Side-chain replacements in a nanobody against a Stenotrophomonas immunity protein

The starting design was a 126-residue nanobody modelled against an Immunity protein 40 domain-containing protein from Stenotrophomonas, which it gripped mainly through CDR3, with help from CDR2. Every structure and every statement about binding here came from computation rather than experiment.

Target sequence, possibly one domain of the protein: MNVVQYVWSEQIDSMLREGEFLEMLGVRNWALDRVGALDAVERLSCERIAVAGGDVYKRENGRLETTYDNWYCNRNDGEQMSEYIERSVDIARNYISKYPGSDSIVFFSLVPVAQ

Starting nanobody: QVQLQESGGGLVQAGGSLRLSCAASGSTSSIKFYGWYRQAPGKEREFVAGITNNGFTQYADSVKGRFTISRDNAKNTVYLQMNSLKPEDTAVYYCAVGRRYSFLAALRLEEAYDYWGQGTQVTVSS

Numbering runs sequentially along each chain and follows no antibody scheme. In CDR3, Y101 lay against the target's W8, F103 against its W8, V27 and V111, and L104 against its Y68. Further along the loop, A105, R108, L109 and E110 met the target's strands around G54 and Y72, and its loop residue N74. From CDR2, F56 rested on the target's T66 and Y68, while N54 and Q58 supplied hydrogen bonds. Each mutant was made from, and compared with, the best design so far, called the incumbent.

The first mutant, A105R in CDR3, was predicted to destabilize the complex. The alanine had sat against the target's G54 while its backbone hydrogen-bonded to the target's D55. With arginine, the nanobody could not be placed reliably. A residue lying over a glycine in a strand is close to the other protein's main chain, so there was probably little room for a long side chain.

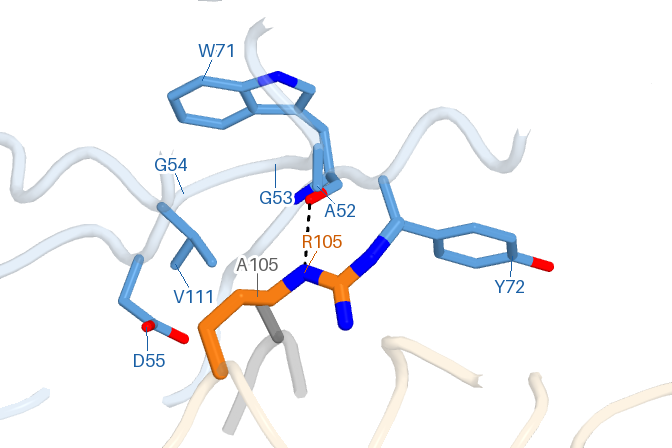
A105R near the target's G53, G54 and D55, with the old side chain gray, the new one orange and target residues blue, as in all the close-ups. The close-ups each come from a single predicted structure, whose polar contacts are dashed; the text goes by what most predictions agree on, which may be fewer bonds.

Next door, L104A was expected to reduce affinity. Leucine had leaned on the target's Y68, and the alanine mutant had no dependable binding geometry. A lone methyl group may offer too little nonpolar surface to that aromatic ring.

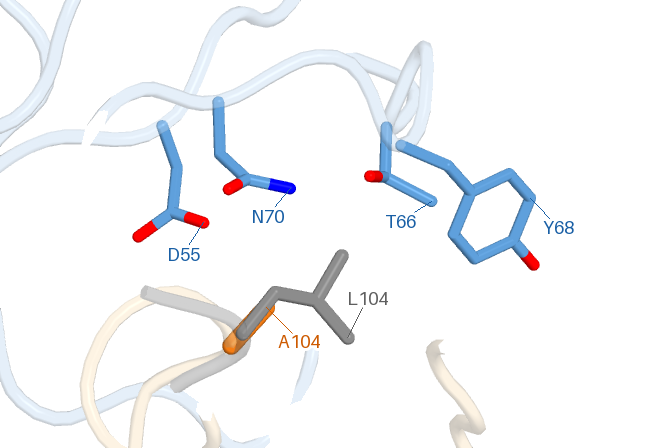
L104A with the target's D55, T66, Y68 and N70.

L104E was also predicted to destabilize the complex. Its placement was uncertain, so no new contacts could be read. Glutamate would have traded leucine's nonpolar contact with the target's Y68 for a negative charge near the target's D55, a plausible source of repulsion.

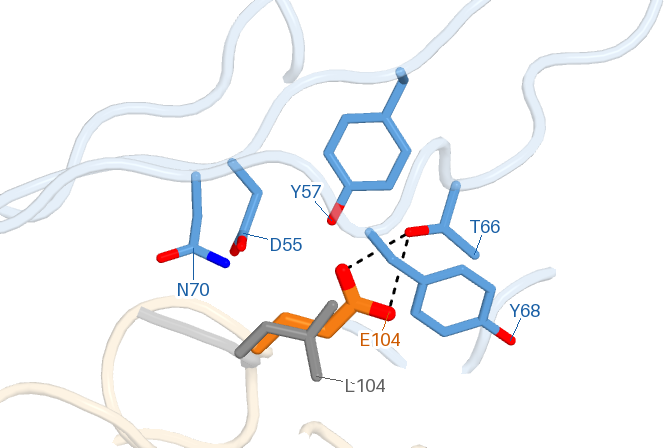
L104E beside the target's D55, Y57 and Y68.

With L104Y, affinity was expected to fall. Tyrosine might in principle stack with the target's Y68, where leucine had rested, but no trustworthy arrangement emerged. The broad, rigid ring may have been too bulky.

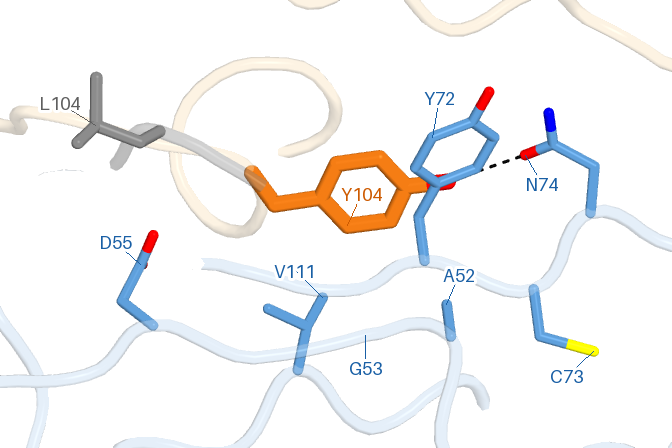
L104Y shown with target residues including A52, D55, Y72 and V111.

L104F was predicted to destabilize the complex as well, and again the model could not settle on how the chains met. Since phenylalanine lacks tyrosine's hydroxyl, the two results together pointed to ring size or shape as the likelier difficulty beside the target's Y68.

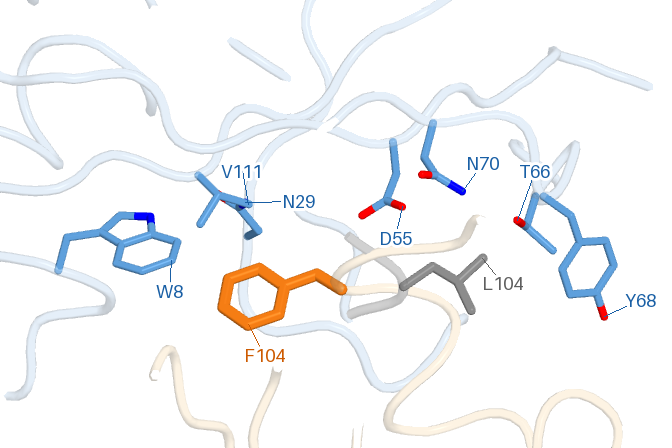
L104F with target residues including D55, T66, Y68 and N70.

Earlier in CDR3, Y101M was expected to reduce affinity. The tyrosine had lain against the target's W8, whereas the methionine mutant could not be positioned with confidence. A flexible chain probably made a poorer partner for tryptophan than a flat ring did.

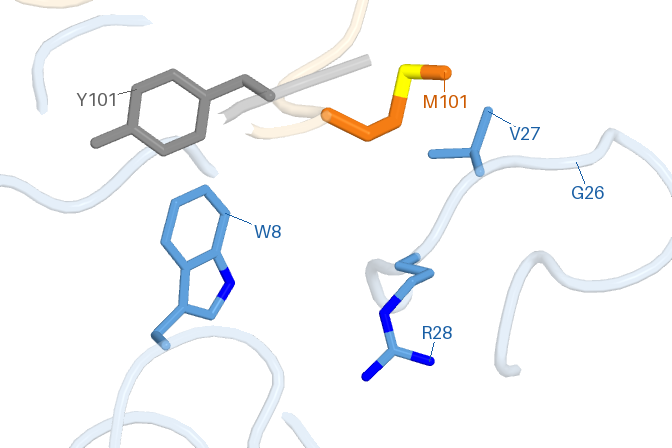
Y101M near the target's W8, G26, V27 and R28.

L104P was predicted to stabilize the complex, and it became the incumbent. Proline kept the contact with the target's Y68 and added one with D55. The gain came despite lost hydrogen bonds from the nanobody's N54, Q58 and R108 to the target backbone at L25, Y68 and N70, respectively. Proline offers more nonpolar surface than alanine, without glutamate's charge or an aromatic ring's bulk, and it restrains the backbone. That combination may have held CDR3 in a shape suited to this surface.

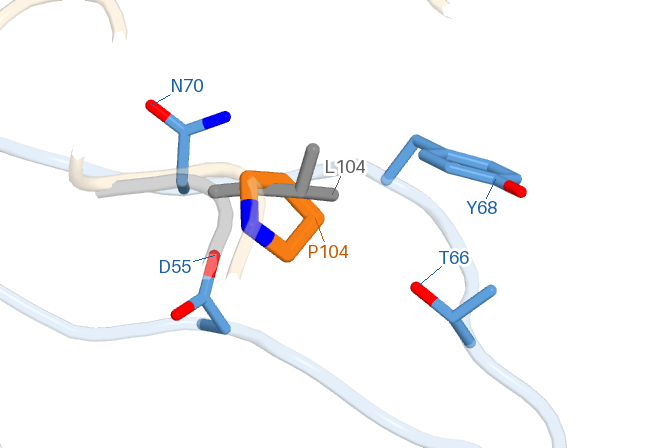
L104P with the target's D55, T66, Y68 and N70.

On this new background, S102L was expected to reduce affinity sharply. The CDR3 serine had hydrogen-bonded to the backbone of the target's G26, and with leucine the binding mode became uncertain. Leucine's side chain cannot make such a bond, and it may also have crowded the target loop.

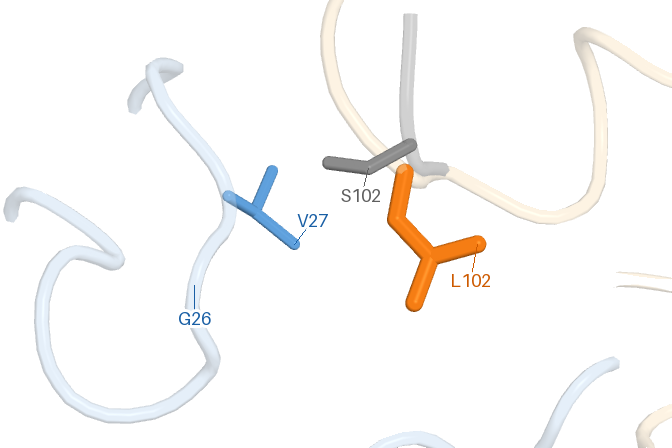
S102L beside the target's G26 and V27.

For A105K, the prediction was a strongly destabilized complex. In the incumbent, alanine touched the target's G54 and N70 and kept its backbone bond to D55. Lysine, like arginine before it, gave no reliable placement. Neither positive residue appeared to profit from the nearby aspartate, which suggested that space mattered more than charge here.

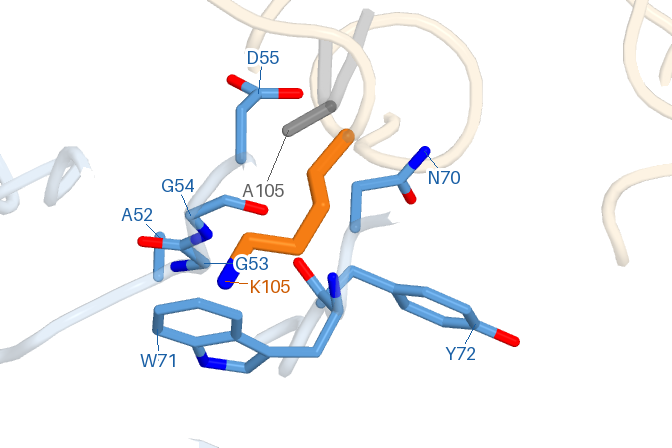
A105K laid onto the earlier design's pose, near the target's G54, D55 and N70.

R108Y, further along CDR3, was expected to leave affinity about unchanged and was not kept. In this incumbent, the arginine lay against the target's Y72 and made a backbone hydrogen bond to N74. Tyrosine retained the Y72 contact, though not the bond. Its ring apparently covered Y72 well enough to stand in for arginine in this setting.

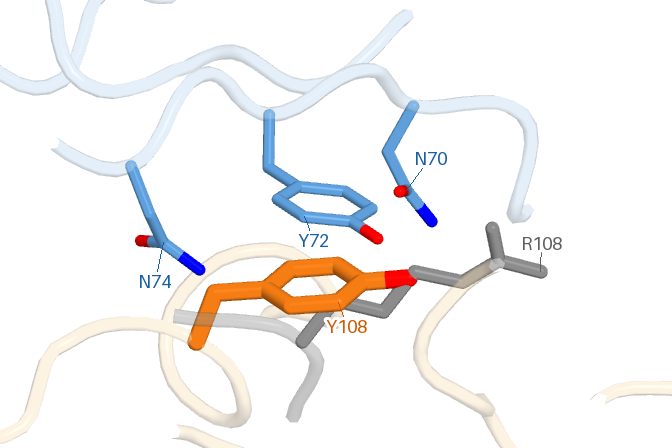
R108Y with the target's N70, Y72 and N74.

E111N, also in CDR3, was predicted to stabilize the complex and was carried forward. Glutamate had only grazed the target's N74, and asparagine brushed N74 and R75 just as lightly, so the local contacts did not explain the gain. Elsewhere, the nanobody's N54 and Q58 recovered their hydrogen bonds to the target backbone at L25 and Y68. The replacement may have acted indirectly, through the way the nanobody sat.

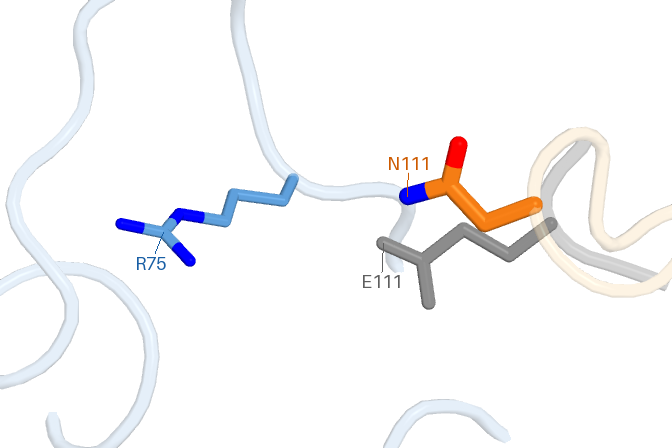
E111N near the target's R75.

L109I was expected to enhance affinity greatly, making it the new incumbent. Leucine at this CDR3 position had touched the target's A52 and Y72, whereas isoleucine touched A52 and V111. The two are the same size, but isoleucine branches closer to the backbone, which may have fitted this nonpolar patch better.

The rest of the interface shifted too. The framework residue E44 came against the target's N76 and hydrogen-bonded to the backbone of D77, although this brought like charges close together. In CDR2, N54 lost its bonds to the target's L25 and G26, and F56 left the target's T66. The benefit may therefore have owed something to this wider reseating.

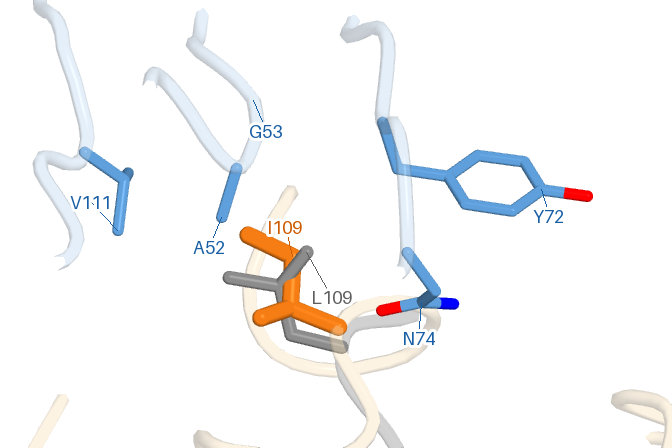
L109I among the target's A52, G53, Y72, N74 and V111.

In CDR2, F56P was predicted to destabilize the complex severely. Phenylalanine had rested on the target's Y68, but proline made no lasting contact with the target. Hydrogen bonds from the nanobody's Q58 and R108 to the target's N70 were lost, as was the one from S102 to the target's G26. New contacts from the nanobody's R100 to the target's V7 and W8 did not compensate. Proline probably both removed a useful ring and distorted the loop.

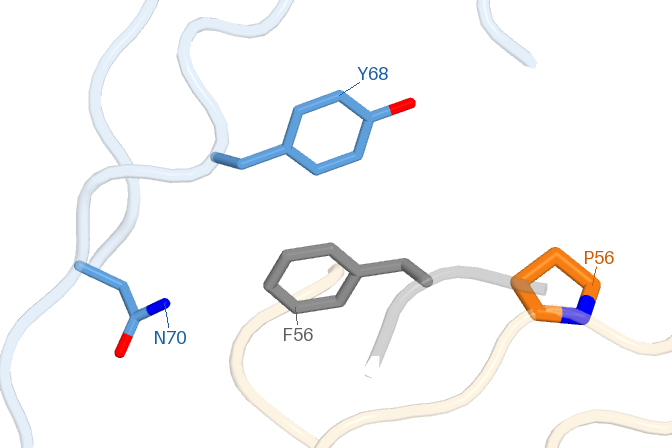
F56P with the target's Y68 and N70.

E110M made no appreciable difference to predicted affinity, so the incumbent stayed. Both residues at this CDR3 position hydrogen-bonded to the target's N74 through their backbone, and methionine also lay against it. A main-chain bond can survive a change of side chain, which likely explained the tolerance.

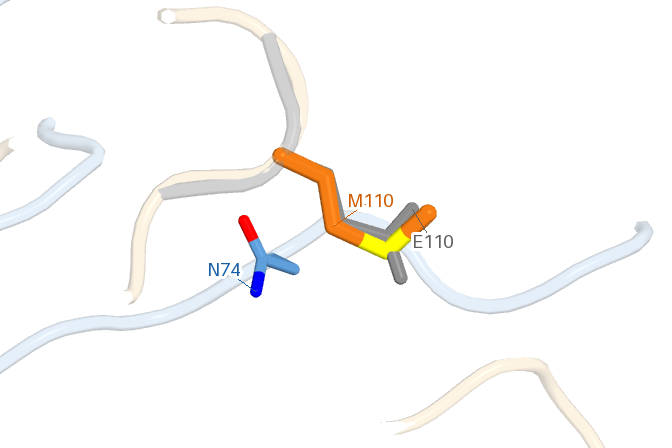
E110M beside the target's N74.

A large drop in affinity was expected for N54L in CDR2. By then, the asparagine only skimmed the target's Y68, and leucine came just within reach of the target's L25. These faint contacts could not account for so large an effect. However, the nanobody's E44 lost its contact with the target's N76 and its bond to D77, hinting that the replacement had altered the loop or the nanobody's overall seating.

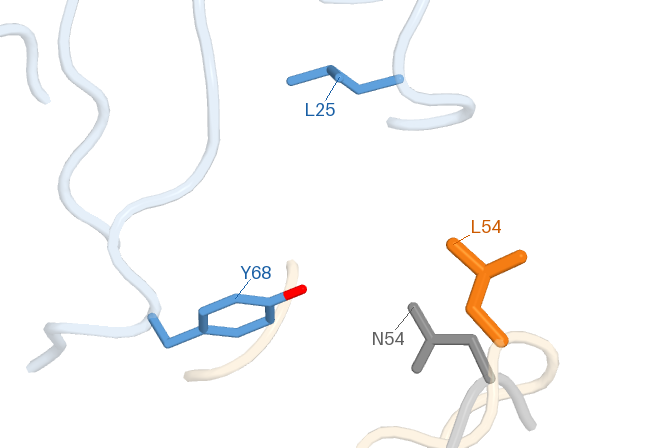
N54L with the target's L25 and Y68.

R108Y, tried again on the current incumbent, was predicted to destabilize the complex. Arginine now hydrogen-bonded to both the side chain and the backbone of the target's N70, besides its contacts with Y72 and N74. Tyrosine kept the latter contacts and touched N70, but did not bond to it. Those N70 bonds had been absent when the same replacement was neutral, so its cost seemed to depend on what the arginine was already doing.

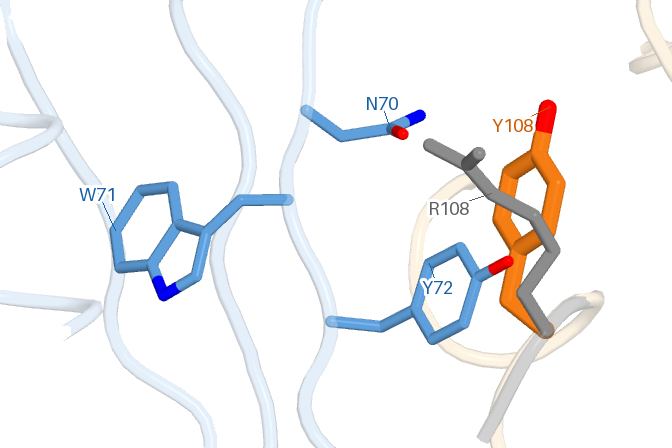
R108Y near the target's N70, W71 and Y72.

R108K was likewise expected to reduce affinity. Lysine preserved the positive charge, the contact with the target's Y72 and the backbone bond to N74, yet it too lost the bonds to N70. This suggested that the reach and hydrogen-bonding geometry of arginine's guanidinium group counted for more than charge alone.

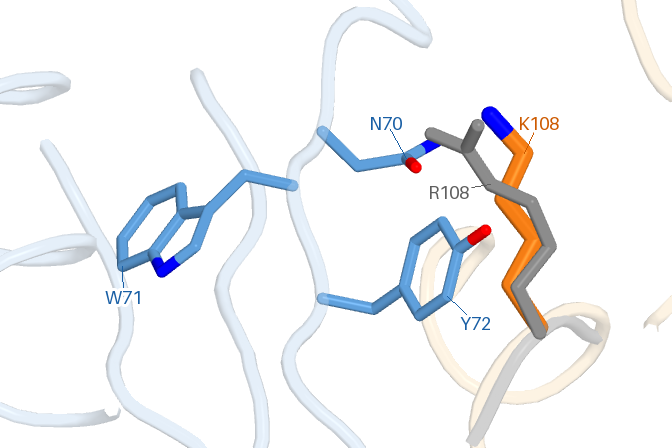
R108K with the target's N70, W71 and Y72.

F103K was predicted to destabilize the complex greatly. The CDR3 phenylalanine had nestled among the target's W8, V27, D55 and V111, and lysine kept only V27. The nanobody's E44 also left the target's N76, while Q58 and S102 lost their bonds to the target's N70 and G26. A slender, charged chain presumably could not fill this largely nonpolar site, and the surrounding interface loosened with it.

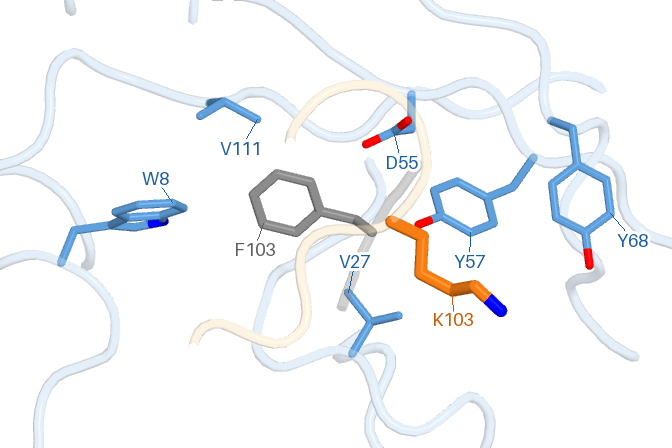
F103K among target residues including W8, V27, D55 and V111.

The best design overall was thus L104P+E111N+L109I, with all its replacements in CDR3. It had a confidently modelled interface and was predicted to form a far more stable complex than the starting nanobody.

Final nanobody: QVQLQESGGGLVQAGGSLRLSCAASGSTSSIKFYGWYRQAPGKEREFVAGITNNGFTQYADSVKGRFTISRDNAKNTVYLQMNSLKPEDTAVYYCAVGRRYSFPAALRIENAYDYWGQGTQVTVSS

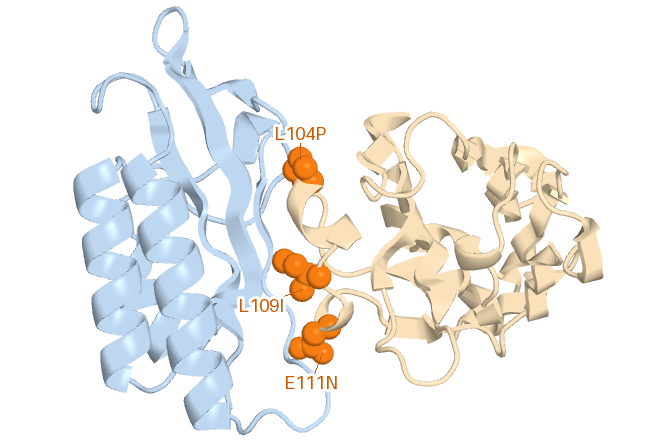
The whole final complex, with the target pale blue, the nanobody pale orange and the side chains that differ from the start as orange spheres.

For this target, the predictions favored a closely fitted, largely nonpolar CDR3. They favored aromatic rings at binder positions 101 and 103 against the target's W8, with the ring at 103 also reaching V27 and V111. Proline was preferred at 104 against the target's D55 and Y68, small alanine at 105 over its G54, and isoleucine at 109 against its A52 and V111. In CDR2, phenylalanine at 56 covered the target's Y68.

Among polar residues, the predictions favored serine at binder position 102 for the target's G26 backbone and arginine at 108 for its N70 and Y72. Glutamine at 58 also bonded to N70 but was never varied. Asparagine was preferred at 54 and 111, for less evident reasons, while 110, which bound through its backbone, tolerated methionine. The predictions argued against long basic chains at 103 and 105; alanine, glutamate or aromatic rings at 104; leucine at 54 or 102; methionine at 101; proline at 56; and giving up the arginine at 108 once it was bonded to the target's N70.